Student: The target is an HxlR-family transcriptional regulator from Marinococcus. What is its site like?

Tutor: It is mostly helical, mixing hydrophobic patches with polar and charged side chains. All structures and binding effects here are computed predictions, not experimental measurements.

Student: The target sequence is: MMDPFQAHCEMEVTLAVISGKWKADIVQILSDGTPRRYGFFQKILPEVTPKILTNQLRELENAGILTRAIYPEVPVRVEYQLTEAGTGLLPILEALEIWAQSYTKKIR

The starting antibody Fv is: VH: QVQLVQSGAEVKKPGASVKVSCKAFGYNSHIMDRHWVRQAPGQGLEWVGWIKMIDGKTNYAQKFQGRVTMTRDTSISTAYMELSRLRSDDTAVYYCARALYGTRAAYIWGQGTMVTVSS VL: DIQMTQSPSSVSASVGDRVTIACRASESIKKYLNWYQQRPGKAPQLLIYAATTLVSGVPSRFSGSGSGTDFTLTINSLQPEDFATYYCQQSYNSRTTFGGGTKLEIK

Predicted starting complex, target first:
């Protein structure tokens, strides 16, 4: 996977950040600003394996799209939330959805 | 392709209740919020409320507080709106809609469900 | 709740005309203003979101402008299919509201 901070142009950065199979779904789940635990993503996305989900969340965290907050209670509470950069993806993803809705009607 | 399909037309008497369903098909159909909007004959659009499909939280327009209940069944991607203590001025087409998650504009609309309240 | 005032309530116009519809919010909604077209017997369709952004597939003769409290939908060179009712809607907060509508009729 290309490091998004080594991309040649801005479009390559965007594509690298959102190119995982589940990344758009994870961003959508966090879109209302509510912090969510790991298990919540498994519940909403039952087809994703724990390995894939963990990798997708890590890649989004490393790209600065979401934060992982750790609260030292017993048991430890871990929550994910969009960053300002991650919130900035929302209008981009919705534009892609609108385009895709129109596109799929024409070709199928 | 995302689609919303609503239950069929209903005729009710004053004082009864009606429950309208809204089933979503397509990508992310179980994640995004479902809104309910009604339109009385010859009148404008009126927001009734929304339900978050992922956690069941609701928000209702003040006018409908105490008379509307929104629920969902995530296993079949279906939202429900129940309106109780019906009156003749509740006669309307009831639409469900799925909003865009950034701007919250209502992008995908159901076909509408006519609810007629008459004696 | 944020009140949305739409004017005029109806407009008579001819094919080829330019029509402007106004929408005013009772408080700032920034750019969270959406426009819908509704043909008789049909569900509304989103035309414009975020005040100025056309939905893919909407003809370029439609345009939106404004921010804050005052917004405008403009239709340049009206076509026969444009005779419909138009609604604005604020989506700034969780208690969204619609304008009263503008019916665009053939003169």
């Amino acid at each position: 996977m290309m490091d998004p901070f080594q991309a040649h142009c801005e479009m390559e950065v965007t594509l690298a950040v959102i190119s995982g199979k589940w990344k758009a779904d994870i961003v959508q789940i966090l879109s209302d600003g509510t912090p969510r635990r790991y298990g919540f993503f498994q519940k909403i996305l039952p087809e994703v394996t724990p390995k894939i989900l963990t990798n997708q969340l890590r890649e989004l965290e490393n790209a600065g799209i979401l934060t992982r907050a750790i609260y030292p209670e017993v048991p430890v509470r871990v929550e994910y939330q969009l960053t300002e950069a991650g919130t900035g993806l929302l209008p981009i993803l919705e534009a892609l959805e609108i385009w895709a809705q129109s596109y799929t009607k024409k070709i199928r | 392709q995302v689609q919303l399909v609503q239950s069929g037309a209903e005729v009710k008497k004053p004082g009864a209740s009606v429950k309208v369903s809204c089933k979503a098909f397509g990508y992310n159909s179980h994640i995004m919020d479902r809104h309910w909007v009604r339109q009385a004959p010859g009148q404008g659009l009126e927001w009734v409320g929304w339900i978050k499909m992922i956690d069941g939280k609701t928000n209702y327009a003040q006018k409908f507080q105490g008379r509307v209940t929104m629920t969902r069944d995530t296993s079949i991607s279906t939202a429900y709106m129940e309106l109780s203590r019906l009156r003749s001025d509740d006669t309307a087409v009831y639409y469900c809609a799925r909003a865009l998650y950034g701007t919250r504009a209502a992008y995908i609309w159901g076909q509408g469900t006519m609810v007629t309240v008459s004696s | 709740d944020i009140q949305m005032t739409q004017s005029p309530s109806s407009v008579s116009a001819s094919v080829g005309d330019r029509v402007t519809i106004a929408c005013r919010a009772s408080e700032s909604i920034k750019k969270y203003l959406n426009w819908y077209q509704q043909r008789p017997g049909k569900a509304p369709q989103l035309l414009i979101y975020a005040a100025t952004t056309l939905v893919s597939g909407v003809p370029s003769r439609f345009s939106g402008s404004g921010s804050g409290t005052d917004f405008t939908l403009t239709i340049n060179s009206l076509q026969p299919e444009d005779f419909a009712t138009y609604y604005c809607q604020q989506s700034y907060n969780s208690r969204t509201t619609f304008g009263g509508g503008t019916k665009l009729e053939i003169k």

I'll prefix heavy-chain residues with H: and light-chain residues with L:, leaving target residues bare. Numbering is sequential along each chain.

H:Tyr107, in CDR-H3, rests against Ile98 and Gln101. Is asparagine in its place an upgrade?

Tutor: No, it is predicted to be more of a sidegrade, so the parent sequence stays. Asparagine only grazes Glu97, Ile98 and Gln101, and H:Val2 loses its backbone hydrogen bond to Gln101. New packing by H:Ile31 and L:Val55 may compensate.

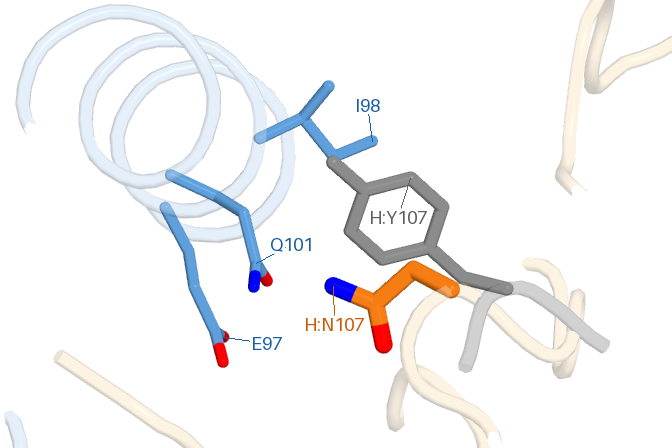
Asparagine (orange) in place of H:Tyr107 (gray), with target residues Glu97, Ile98 and Gln101 in blue. Here and below, any dashes link polar atoms that lie close in one sampled model; the discussion ignores those that don't recur across predictions.

Student: H:Tyr101, also in CDR-H3, touches Gln28, Ser31, Leu90, Leu93 and Glu94, and hydrogen-bonds to the backbone of the last two. Is the leucine variant an improvement?

Tutor: Yes, a predicted improvement, and it becomes the parent sequence. Leucine keeps the packing on all but Glu94 and gives up the hydrogen bonds. This patch seems to value a compact hydrophobic fit over those bonds.

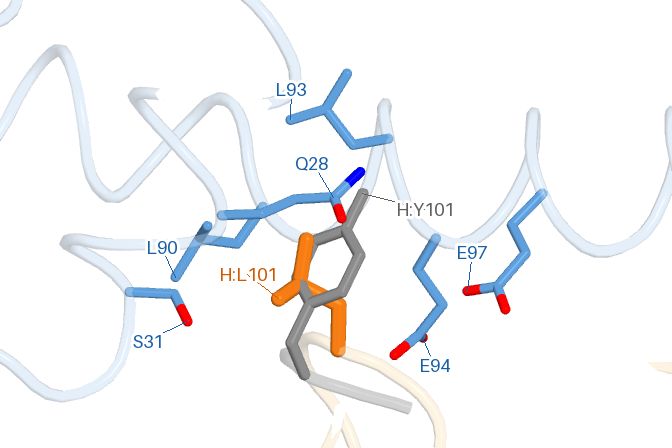
Leucine in place of H:Tyr101, with Gln28, Ser31, Leu90, Leu93, Glu94 and Glu97.

Student: H:Ile108, at the end of CDR-H3, lies against Gln101. Does arginine in its place sacrifice binding strength?

Tutor: Yes, a great deal of predicted strength is sacrificed. No reliable bound arrangement emerges, so contacts cannot tell us why.

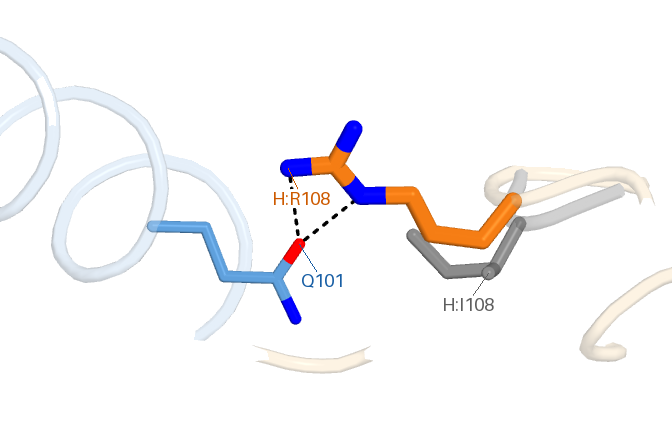
Arginine in place of H:Ile108, with Gln101.

Student: H:Thr103 in CDR-H3 presses on Glu94 and hydrogen-bonds to it through both backbone and side chain. If the binder carried serine there, would binding get stronger?

Tutor: Yes, it is expected to get stronger, and serine is carried forward. Both hydrogen bonds survive while the packing goes. Shedding threonine's methyl group may let the hydroxyl sit more comfortably beside the carboxylate.

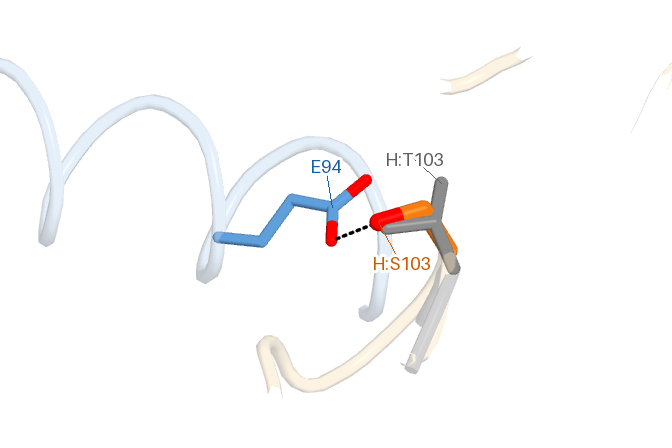
Serine in place of H:Thr103, with Glu94.

Student: In this new parent sequence, H:Ile108 still touches Gln101. Does arginine in its place undermine what the binder now does well?

Tutor: Yes, it undermines predicted binding. Arginine touches and hydrogen-bonds to Gln101, but brings its positive charge near Lys105, and H:Val2 loses its bond to Gln101. Repulsion could contribute to both setbacks with this mutation.

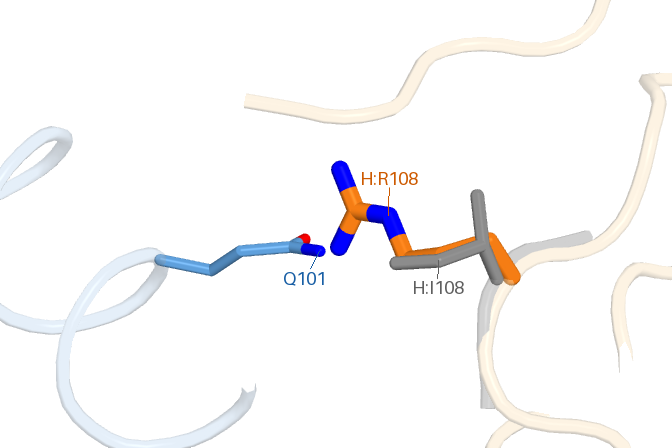
Arginine in place of H:Ile108, shown with Gln101.

Student: H:Tyr107 still contacts Ile98 and Gln101. Is asparagine in its place an upgrade in this background?

Tutor: No, a predicted downgrade. Asparagine hydrogen-bonds to Gln101, but the ring's packing is gone, along with the H:Val2 bond and H:Leu101's contact with Leu90. A mutation's cost apparently depends on the sequence around it.

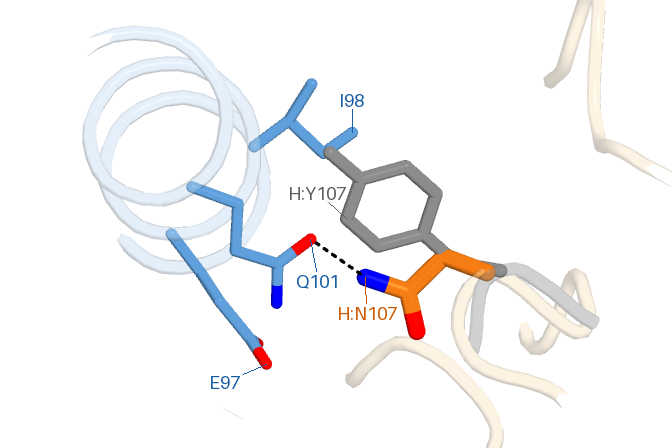
Asparagine in place of H:Tyr107, with Glu97, Ile98 and Gln101.

Student: H:Arg98 in CDR-H3 forms a salt bridge with Glu97. Is the leucine variant an improvement over the parent sequence?

Tutor: No, it is modelled as a step backward. Leucine finds no lasting contact, and H:His30, H:Ile31 and H:Leu101 each lose some packing. The salt bridge probably helps hold the surrounding loops against the target.

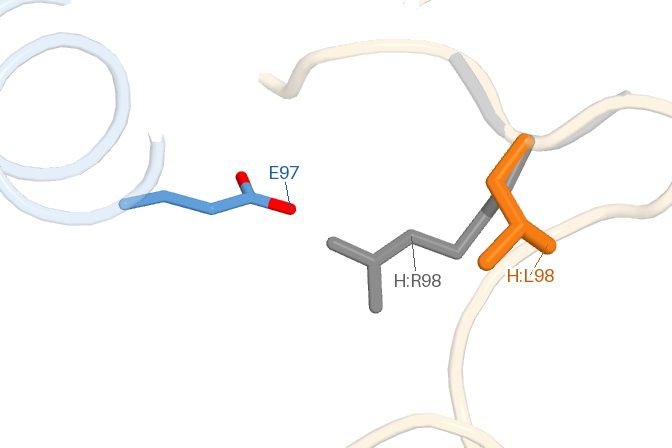
Leucine in place of H:Arg98, with Glu97.

Student: H:Ser103 hydrogen-bonds to Glu94 through backbone and hydroxyl. Does lysine in its place sacrifice binding strength?

Tutor: Yes, computed strength falls sharply. The binder's placement is too uncertain to read contacts from, though lysine may simply be too long for this spot.

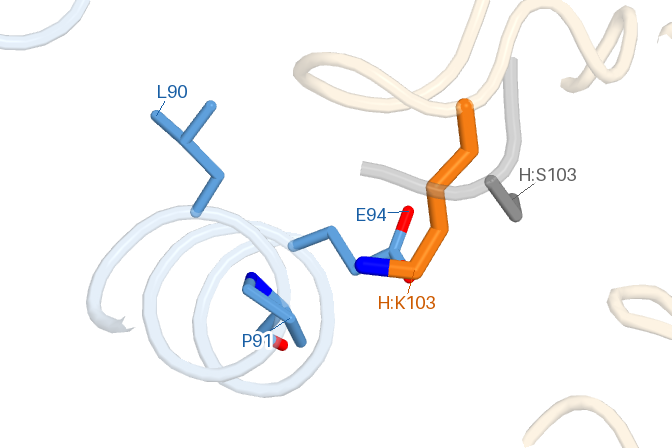
Lysine in place of H:Ser103, overlaid on the parent sequence's pose, with Leu90, Pro91 and Glu94.

Student: If the binder carried arginine in place of H:Ser103, that same partner of Glu94, would binding get stronger?

Tutor: No, it is predicted to weaken greatly instead. Arginine leans on Glu94, but serine's hydrogen bonds vanish, as does the one from the H:Gly102 backbone. Close hydrogen-bond geometry seems to matter more here than an opposite charge.

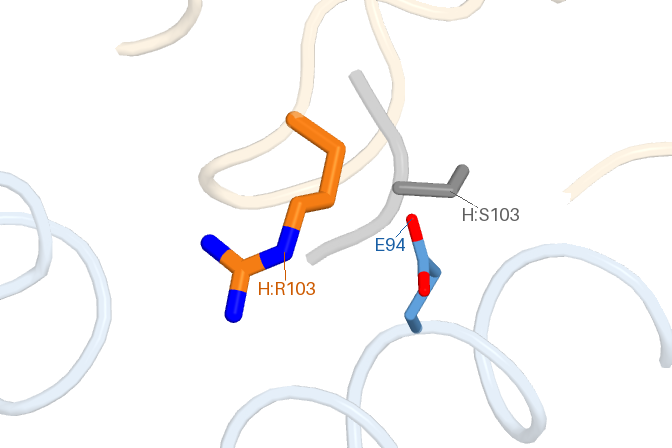
Arginine in place of H:Ser103, with Glu94 and the earlier binder overlaid on the variant's pose.

Student: Does phenylalanine in place of H:Tyr107, which sits on Ile98 and Gln101, undermine what the parent sequence does well?

Tutor: Yes, it severely undermines modelled binding. The ring makes no stable contact. H:Met32, H:Leu100 and H:Leu101 gain contacts, but H:Val2 and H:Asn28 lose hydrogen bonds and H:Leu101 leaves Leu90. Tyrosine's polar tip may help seat the ring, which would fit polar asparagine costing less, but the contacts don't establish that.

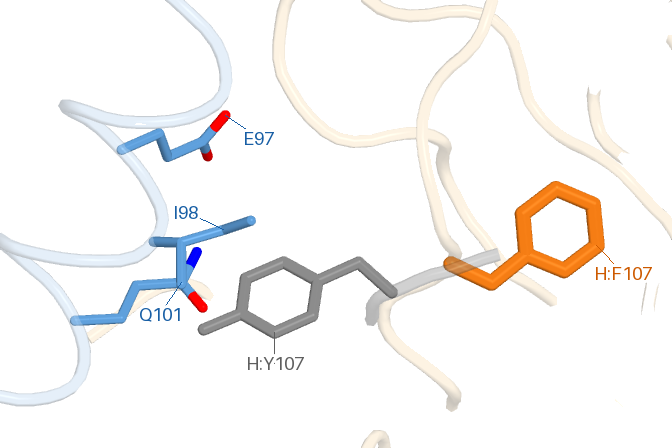
Phenylalanine in place of H:Tyr107, with Glu97, Ile98 and Gln101.

Student: H:Ile54 in CDR-H2 nestles against Phe40 and Ile44. Is methionine in its place an upgrade?

Tutor: No, more of a sidegrade in the predictions, so isoleucine stays. Methionine keeps those contacts and also reaches Ile29. This hydrophobic patch appears to accept either shape.

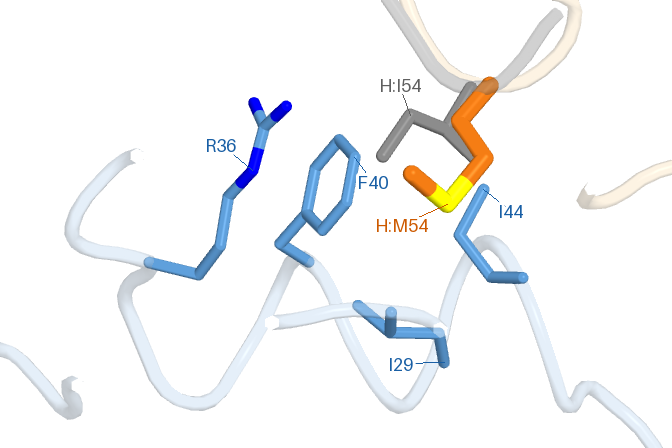
Methionine in place of H:Ile54, with Ile29, Arg36, Phe40 and Ile44.

Student: L:Val55 in CDR-L2 only brushes Ile98. Is the phenylalanine variant an improvement?

Tutor: No, it is a large predicted step backward. Phenylalanine packs against Ile98, but H:Tyr107 trades Ile98 for Glu97, L:Tyr49 loses Glu94, and H:Ile31 loses Gln28. The bulky ring probably displaces better-placed neighbours.

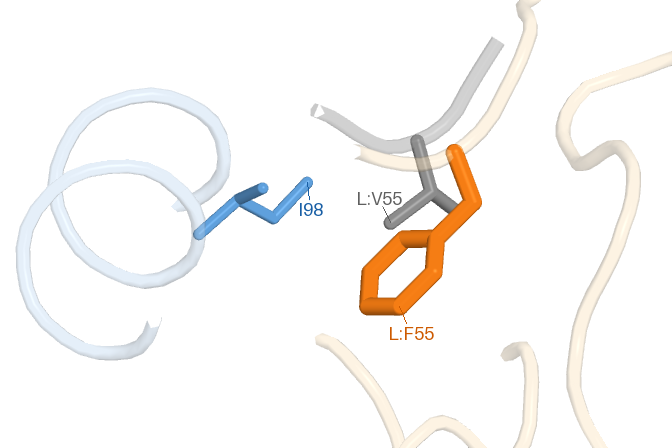
Phenylalanine in place of L:Val55, with Ile98.

Student: H:Met32 in CDR-H1 hardly reaches Gln28. Does arginine in its place sacrifice binding strength?

Tutor: No, predicted strength improves, and this variant becomes the parent sequence. Arginine joins H:Arg98 in salt-bridging Glu97. That pairing apparently outweighs losing H:Tyr27's hydrogen bond to Asp25 and some packing by H:Ile31 and H:Leu101.

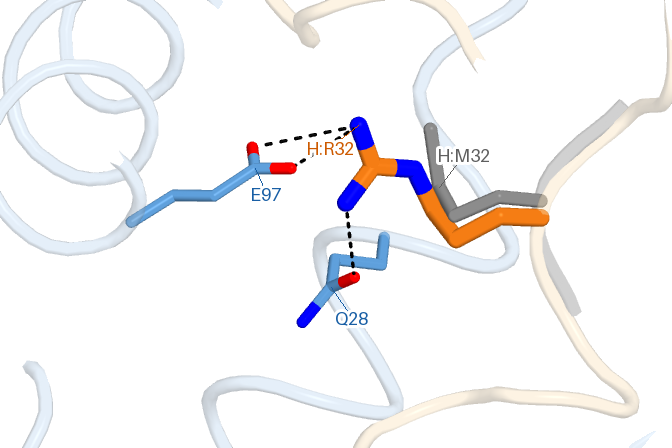
Arginine in place of H:Met32, with Gln28 and Glu97.

Student: H:Lys52 in CDR-H2 lies against Asp32 and forms a salt bridge with it. If the binder carried histidine there, would binding get stronger?

Tutor: No, it is expected to weaken instead. Histidine touches and hydrogen-bonds to Asp32, but is mostly uncharged, and the acidic H:Asp55 now sits near that aspartate. Poorer charge balance likely outweighs the contacts that H:Tyr27 and H:Leu101 regain.

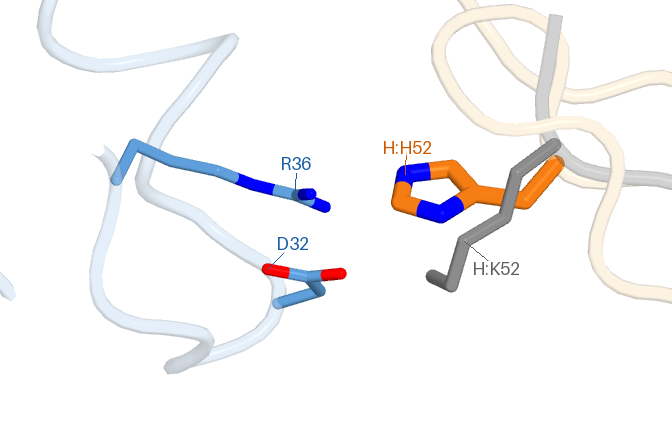
Histidine in place of H:Lys52, with Asp32 and Arg36.

Student: H:Asn28 in CDR-H1 hydrogen-bonds to Gln28. Does aspartate in its place undermine what the parent sequence does well?

Tutor: No, it keeps pace in the predictions, though it isn't adopted. Aspartate preserves the hydrogen bond, which may be why its charge is tolerated close to Asp25.

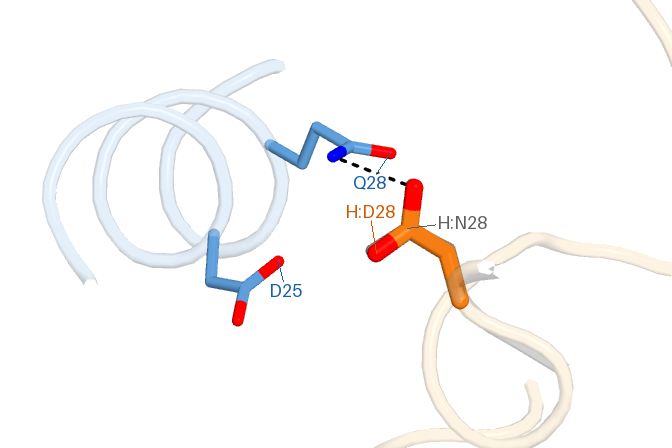
Aspartate in place of H:Asn28, with Asp25 and Gln28.

Student: Which design is best overall?

Tutor: The one with leucine in place of H:Tyr101, serine in place of H:Thr103 and arginine in place of H:Met32. It is predicted to bind far better than the starting design, with moderate confidence in the modelled interface.

Its sequence is: VH: QVQLVQSGAEVKKPGASVKVSCKAFGYNSHIRDRHWVRQAPGQGLEWVGWIKMIDGKTNYAQKFQGRVTMTRDTSISTAYMELSRLRSDDTAVYYCARALLGSRAAYIWGQGTMVTVSS VL: DIQMTQSPSSVSASVGDRVTIACRASESIKKYLNWYQQRPGKAPQLLIYAATTLVSGVPSRFSGSGSGTDFTLTINSLQPEDFATYYCQQSYNSRTTFGGGTKLEIK

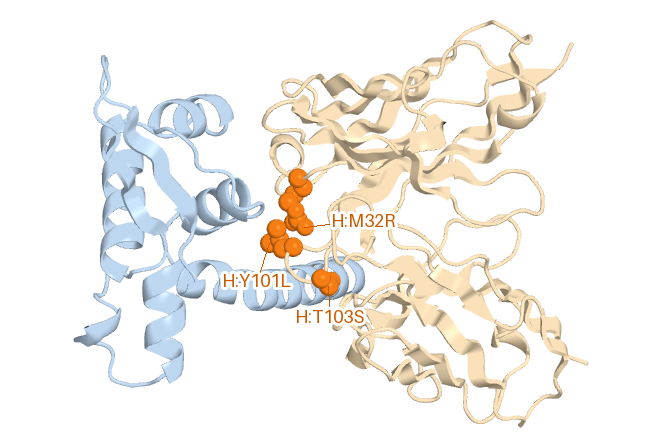
The final complex, with the target pale blue, the binder pale orange, and H:Arg32, H:Leu101 and H:Ser103 as orange spheres.

Student: So what does this target want from a binder?

Tutor: The predictions favor treating its acidic residues differently. Glu97 and Asp32 suit positive partners: H:Arg32 and H:Arg98 for the first, H:Lys52 for the second. Glu94 suits short-range hydrogen bonds, from a small H:Ser103 and the adjacent backbone.

For packing, they favor a compact H:Leu101 against Gln28 and Leu93, H:Tyr107 across Ile98 and Gln101, and isoleucine or methionine at H:54 against Phe40 and Ile44. At H:28, either asparagine or aspartate can serve Gln28.

They argue against long basic side chains at H:103, arginine at H:108 near Lys105, phenylalanine at L:55, replacing H:Tyr107, and giving up the salt bridges to Glu97 or Asp32.